Mutations in a nanobody designed against an Aha1-like domain

The target is the Activator of Hsp90 ATPase homologue 1/2-like C-terminal domain-containing protein from a Bacteroidota bacterium.

Target sequence: MAHIRLRRTIPADKSTVFDALTIQEYISGWFAPHVIATPVSGTYAAFAFDEDQHFKVLLSEIVRDEKIVWEYTGGNLDWDHSRIVFRLEETGKGKTLLTFSQSELPDTGKVDKWRNSWSNFLDQLKRFVLKELSHA

Starting nanobody binder, numbered sequentially along the chain: EVQLVESGGGLVQAGGSLRLFCAASGFTLSNSITAWLRQAPGKRREWVALIFADNDTIYADSVKDRFTISRDNAKNTVSLQMNSLKPEDTAIYFCARIDSGGNLLWGQGTQVTVSS

Predicted structure:
Amino acid sequence: MAHIRLRRTIPADKSTVFDALTIQEYISGWFAPHVIATPVSGTYAAFAFDEDQHFKVLLSEIVRDEKIVWEYTGGNLDWDHSRIVFRLEETGKGKTLLTFSQSELPDTGKVDKWRNSWSNFLDQLKRFVLKELSHA
Amino acid sequence: EVQLVESGGGLVQAGGSLRLFCAASGFTLSNSITAWLRQAPGKRREWVALIFADNDTIYADSVKDRFTISRDNAKNTVSLQMNSLKPEDTAIYFCARIDSGGNLLWGQGTQVTVSS
Repeated sequence: MAHIRLRRTIPADKSTVFDALTIQEYISGWFAPHVIATPVSGTYAAFAFDEDQHFKVLLSEIVRDEKIVWEYTGGNLDWDHSRIVFRLEETGKGKTLLTFSQSELPDTGKVDKWRNSWSNFLDQLKRFVLKELSHA
Repeated sequence: EVQLVESGGGLVQAGGSLRLFCAASGFTLSNSITAWLRQAPGKRREWVALIFADNDTIYADSVKDRFTISRDNAKNTVSLQMNSLKPEDTAIYFCARIDSGGNLLWGQGTQVTVSS
């Protein structure tokens, strides 16, 4: 099994970053254009990029402003059994350290592809937070 | 020519049921992601339900356990069975398909009005 770990410092409060990761309309601004999500533990979320790239996760754990867990439950990606974790830590001065991990990935030789994709998505998240949420 | 046409809307008493239909022409729904969305007066369009190509489904929490999305491949249709309707379910309901480019294709919508 393979693992991906990434980190980003985002100059915004934990609550702003948490909202970007959990509110359906905000997720559609940085991740997938088509999202169904309710930020409640035990619910399912779906992400569709197009008819060829889509998946569903169980929101198995949500701790306000601290932690979000997506467990892959189906779709057309090779992520069977994988678990995605977003952790938020305040670094002071209105900044948040986001720690991303994806574990239990099948060892299919595609780990670098997924790491690069997540690296790009986390950069999009940072831009979305700064341009769309922090200047309200 | 690719089209989606919604039907089955109407006026219904609270607690009642309706079944909406979405007919596709110019493409096959069996390998597509199909969704129902709705737009209430003065509100943004919101997702109601999705059905994936493998028949897995997901619902908005507000309709879970009351609405059922299903697909009939022989008729090339998707339907939405709506039970235990509430006035808050009053909206224009749209069927939509997500294409290979990630764009939504949807129809003109069908009005559902739930009276108290």

All structures and binding outcomes here are computed predictions, with no affinity measurements behind them.

The first candidate, F52V, is predicted to be an impaired binder relative to the start. In CDR2, F52 rests against target H54 and K56, whereas the valine variant cannot be placed reliably on the target. The broad aromatic ring may supply a surface that valine cannot.

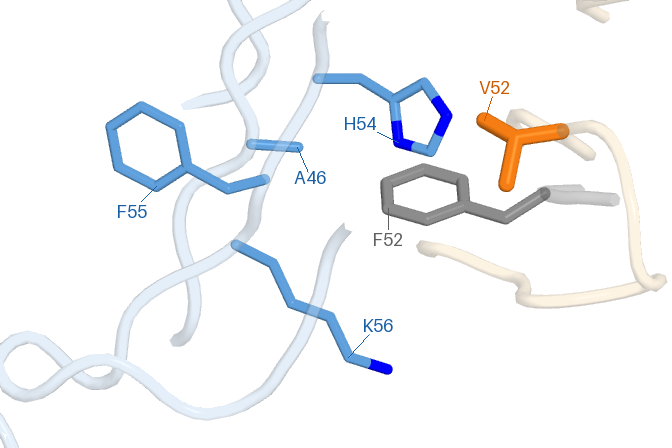
F52V near target A46, H54, F55 and K56, with the old side chain gray, the new one orange and target residues blue. Only one of the repeated predictions is pictured each time, with dashes for its possible hydrogen bonds; the discussion ignores those that don't recur across predictions.

After I58V+D99L, the binder is predicted to hold the target more tightly and becomes the current lead. In CDR2, the smaller V58 keeps target I36, A46 and K56 but gives up Y44 and A45. In CDR3, L99 only grazes target D50 and E51, without D99's backbone hydrogen bond to E51. Framework W47 also loses its bond to the target V35 backbone. Removing a negative charge near acidic residues may help, but neither mutation is tested alone.

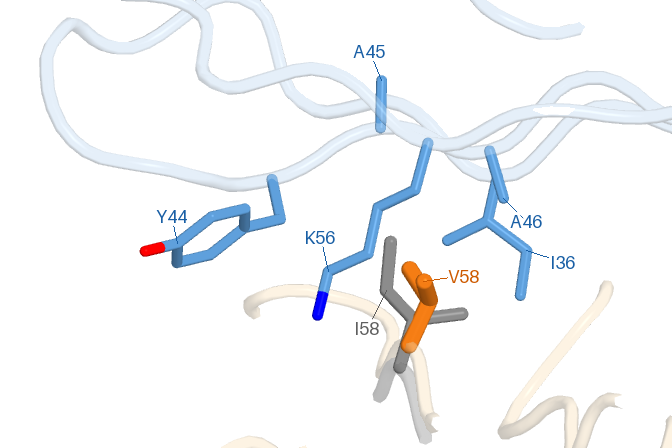
I58V with target I36, Y44, A45, A46 and K56.

With S100K, the binder is expected to bind more strongly, and this candidate takes the lead. S100 in CDR3 only skims the target's acidic D50, E51 and D52 loop. The longer, positively charged lysine lies against E51 and D52 and forms a salt bridge with D52, which probably explains the gain.

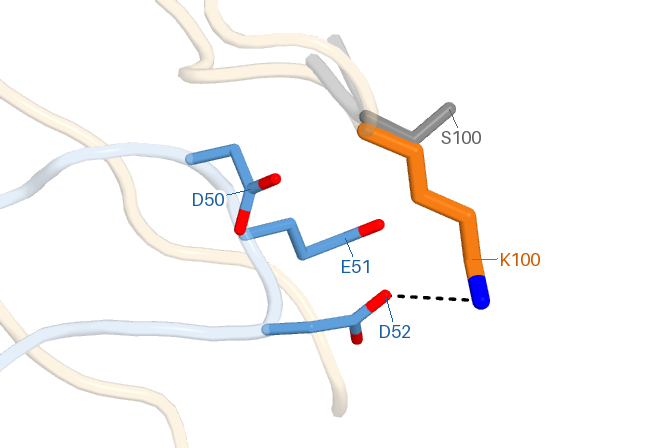
S100K with target D50, E51 and D52.

The predicted outcome of A53P is essentially no change, and the lead stays. A53 in CDR2 has no stable target contact, and proline only brushes target H54. Binder L50 and F52 pick up target I36 and A46, respectively, without evident benefit.

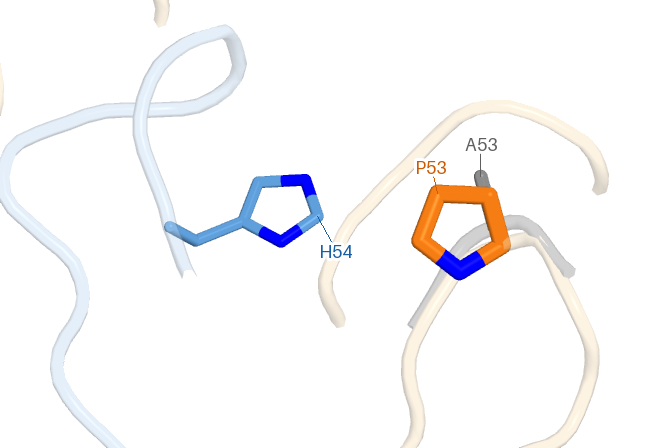
A53P with target H54.

The binder bearing I98Y is predicted to underperform the current lead by a wide margin. I98 in CDR3 sits against target H34 and D50, while tyrosine yields no dependable bound structure. The larger ring may not fit this space.

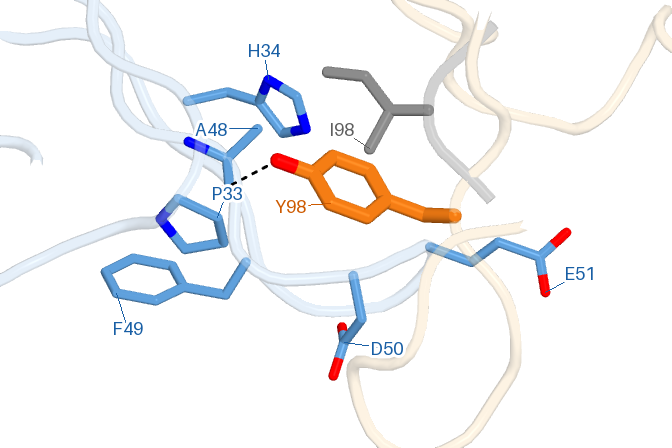
I98Y with target H34, F49, D50 and E51.

For L104G, the computed verdict is a severely impaired binder. L104 in CDR3 leans on target H34, which glycine hardly reaches. The backbone hydrogen bond that binder L99 makes to target E51 in the current lead also disappears. New framework contacts, W47 with target V35 and D61 with the target T38 backbone, apparently cannot compensate.

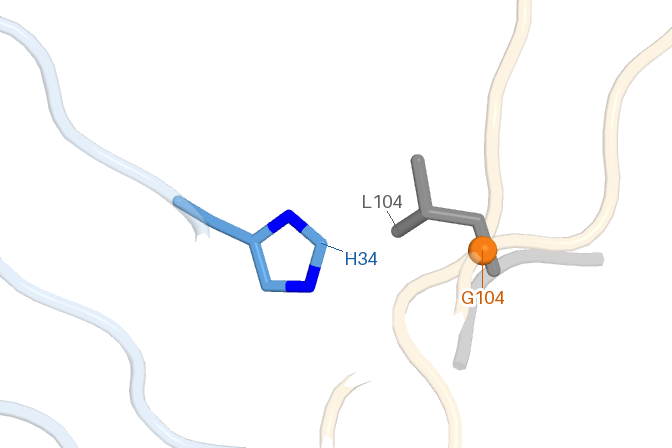
L104G with target H34.

After I33L, the binder is predicted to grip more tightly than the current lead and replaces it. This CDR1 position keeps target H54 and releases E51, while binder F52 gains contact with target A46, F55 and K56. Shifting the side-chain branch away from the backbone may let the aromatic ring settle better.

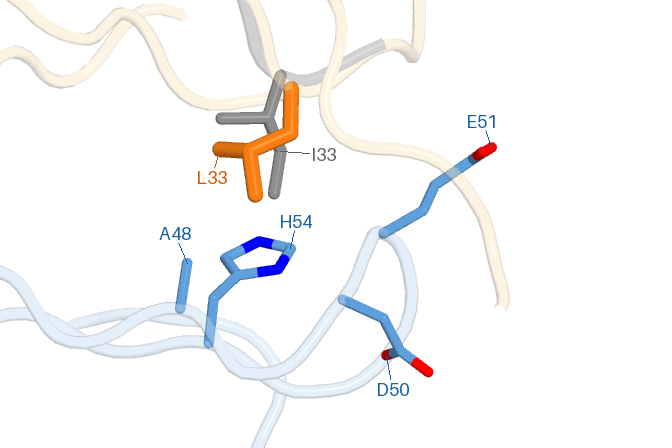
I33L with target E51 and H54.

With G102S, the binder is expected to bind less strongly. Serine keeps the backbone hydrogen bond from this CDR3 position to target H34 and adds contact with target P33, while binder K100 gains target E51. These contacts do not explain the loss, though the loop may need glycine's flexibility or small size.

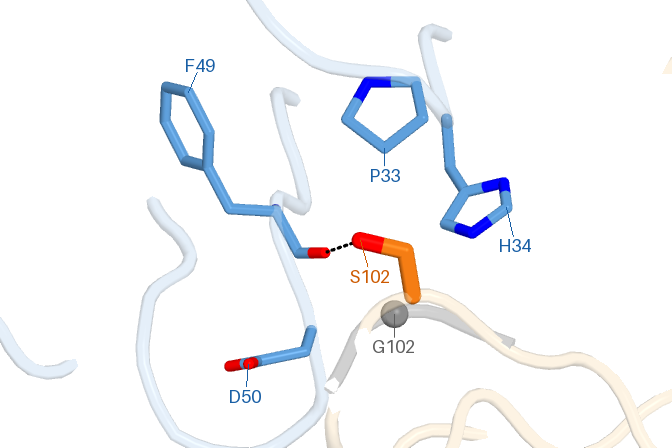
G102S with target P33 and H34.

The predicted outcome of L33P+L99Y is a large loss. P33 of the binder keeps target H54 and adds E51, but Y99 lacks leucine's backbone hydrogen bond to target E51. Binder G102 gains a backbone bond to target F49, while the K100 salt bridge to target D52 and the G101 bond to target D50 vanish. A disturbed CDR3 is a plausible cause, though neither mutation can be singled out.

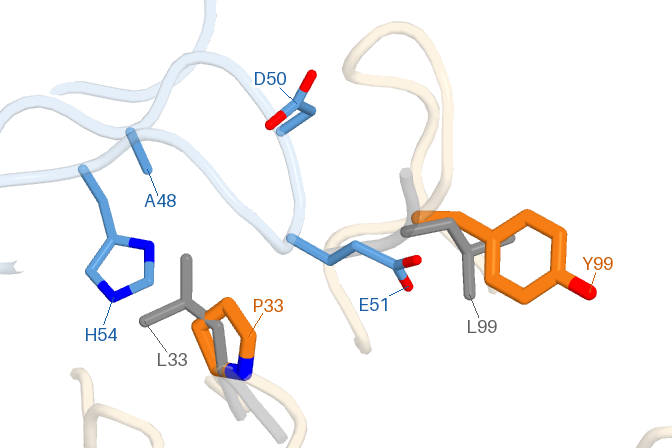
L33P+L99Y with target D50, E51 and H54.

The binder bearing G101P is predicted to fall far short of the current lead. Proline meets target F49 but loses glycine's backbone hydrogen bond to target D50. Its neighbors suffer too: K100 loses the salt bridge to target D52, and G102 its bond to target H34. Proline's rigid ring and missing amide hydrogen probably disrupt this stretch of CDR3.

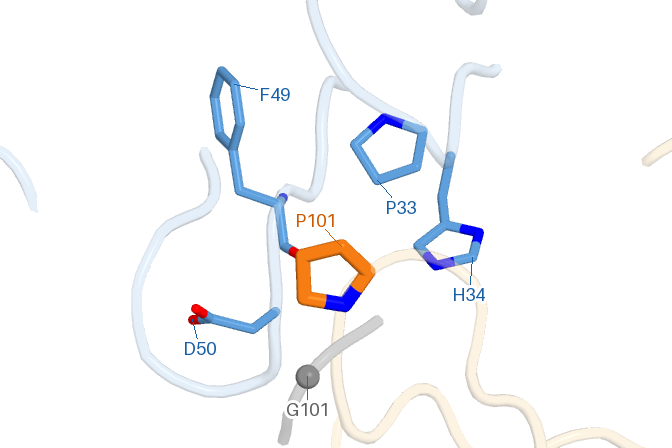
G101P with target H34, F49 and D50, the old binder overlaid on the new pose.

A53P, now tried with L33 in place, is predicted to give an improved binder and becomes the current lead. Where alanine has no lasting contact, proline now sits firmly against target H54. Only I33L separates this candidate from the earlier A53P, suggesting that L33 helps the proline reach the histidine.

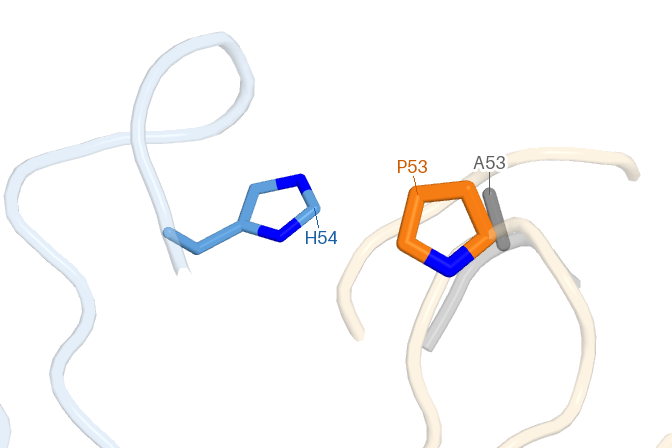
A53P with target H54.

After S32A, the binder is predicted to hold about as tightly as the current lead, which is retained. Both residues at this CDR1 position merely graze target E51, so the hydroxyl appears to contribute little.

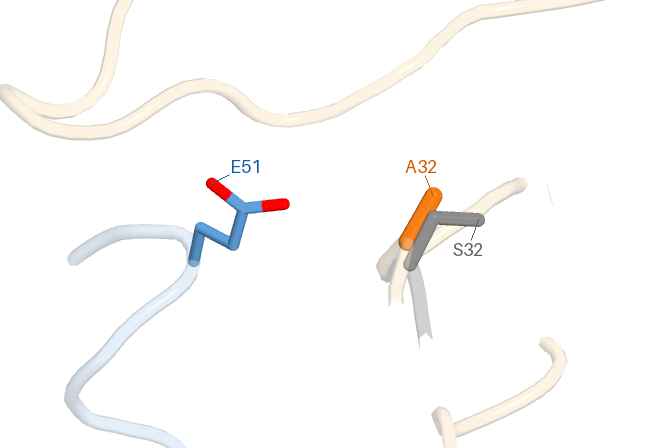
S32A with target E51.

With G101S, the binder is expected to bind about as strongly, and glycine stays. Serine only brushes target D50, without glycine's backbone hydrogen bond, while binder K100 gains contact with target E51. That bond therefore seems dispensable, and proline's penalty more likely reflects wider disruption of the loop.

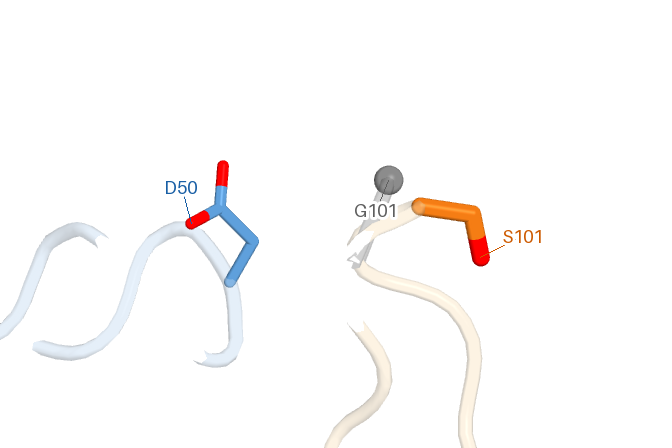
G101S with target D50.

The predicted outcome of V58F is a large loss. V58 in the current lead contacts target I36, A45, A46 and K56. Phenylalanine keeps these and adds Y44, and binder L50 gains target I36. The added contacts do not account for the result, but the ring may be too bulky for this patch of target strands.

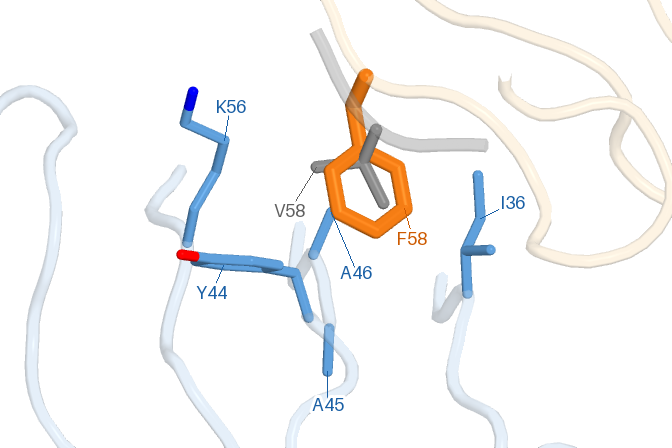
V58F with target I36, Y44, A45, A46 and K56.

The binder bearing Y59M is predicted to perform like the current lead and is not carried forward. Both residues make only glancing contact with target I36, consistent with a peripheral role for this CDR2 position.

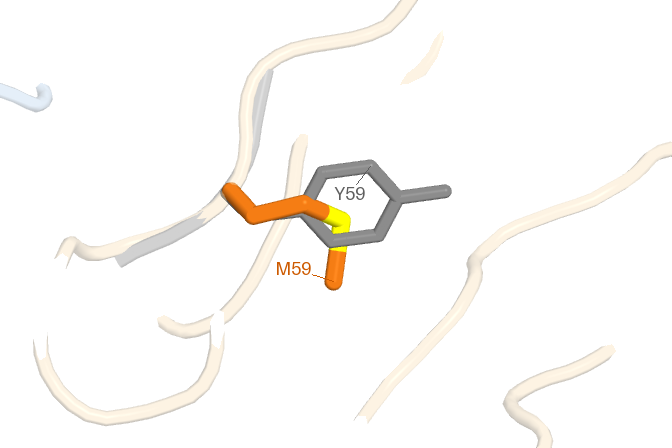
Y59M, with no target residue close enough to be drawn.

For G102N, the computed verdict is a severely impaired binder. Asparagine still hydrogen bonds to target H34 and, like serine, adds target P33, while binder K100 again gains target E51. The penalty grows from serine to asparagine, suggesting crowding or backbone strain.

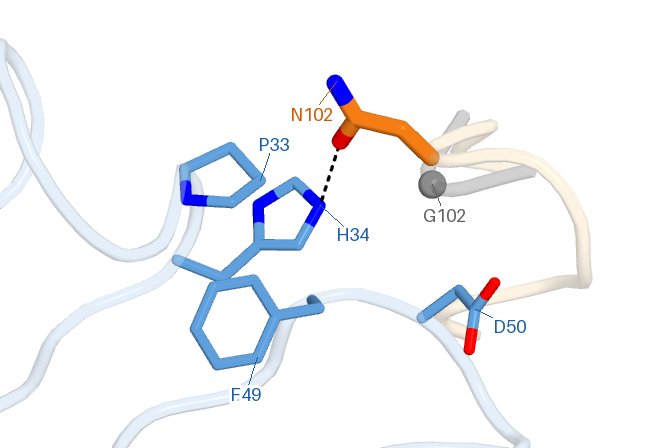
G102N with target P33 and H34.

The best design overall carries I33L+A53P+I58V+D99L+S100K. It is predicted to bind far better than the start, with a confidently modelled interface.

Final sequence: EVQLVESGGGLVQAGGSLRLFCAASGFTLSNSLTAWLRQAPGKRREWVALIFPDNDTVYADSVKDRFTISRDNAKNTVSLQMNSLKPEDTAIYFCARILKGGNLLWGQGTQVTVSS

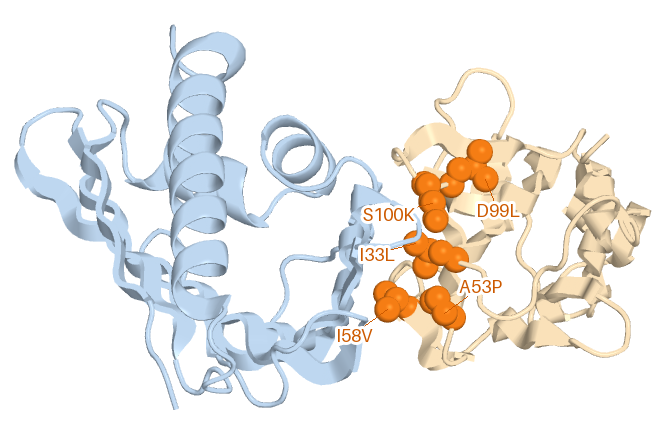
The final complex, with the target pale blue, the binder pale orange and side chains that differ from the start as orange spheres.

Along the target's strands, the predictions favor well-fitted nonpolar side chains: L33, F52 and P53 around target H54, a compact V58 against target I36, A45 and A46, and I98 and L104 against target H34. Binder W47 also covers target H34 and I36, and D56 forms a salt bridge with target K56, although neither is varied here.

At the target's acidic loop, the predictions favor positive charge, with binder K100 pairing with target D52 alongside the untested R97 salt bridge to target E51. The CDR3 backbone adds hydrogen bonds from L99, G101 and G102 to target E51, D50 and H34, respectively. Binder position 102 does best as glycine, 101 accepts glycine or serine, and 32 and 59 tolerate the substitutions tried.

The predictions argue against aromatic bulk at binder positions 58 and 98, shrinking F52 or L104, proline at 101 and a side chain at 102. Extra contacts alone do not ensure better predicted binding to this target.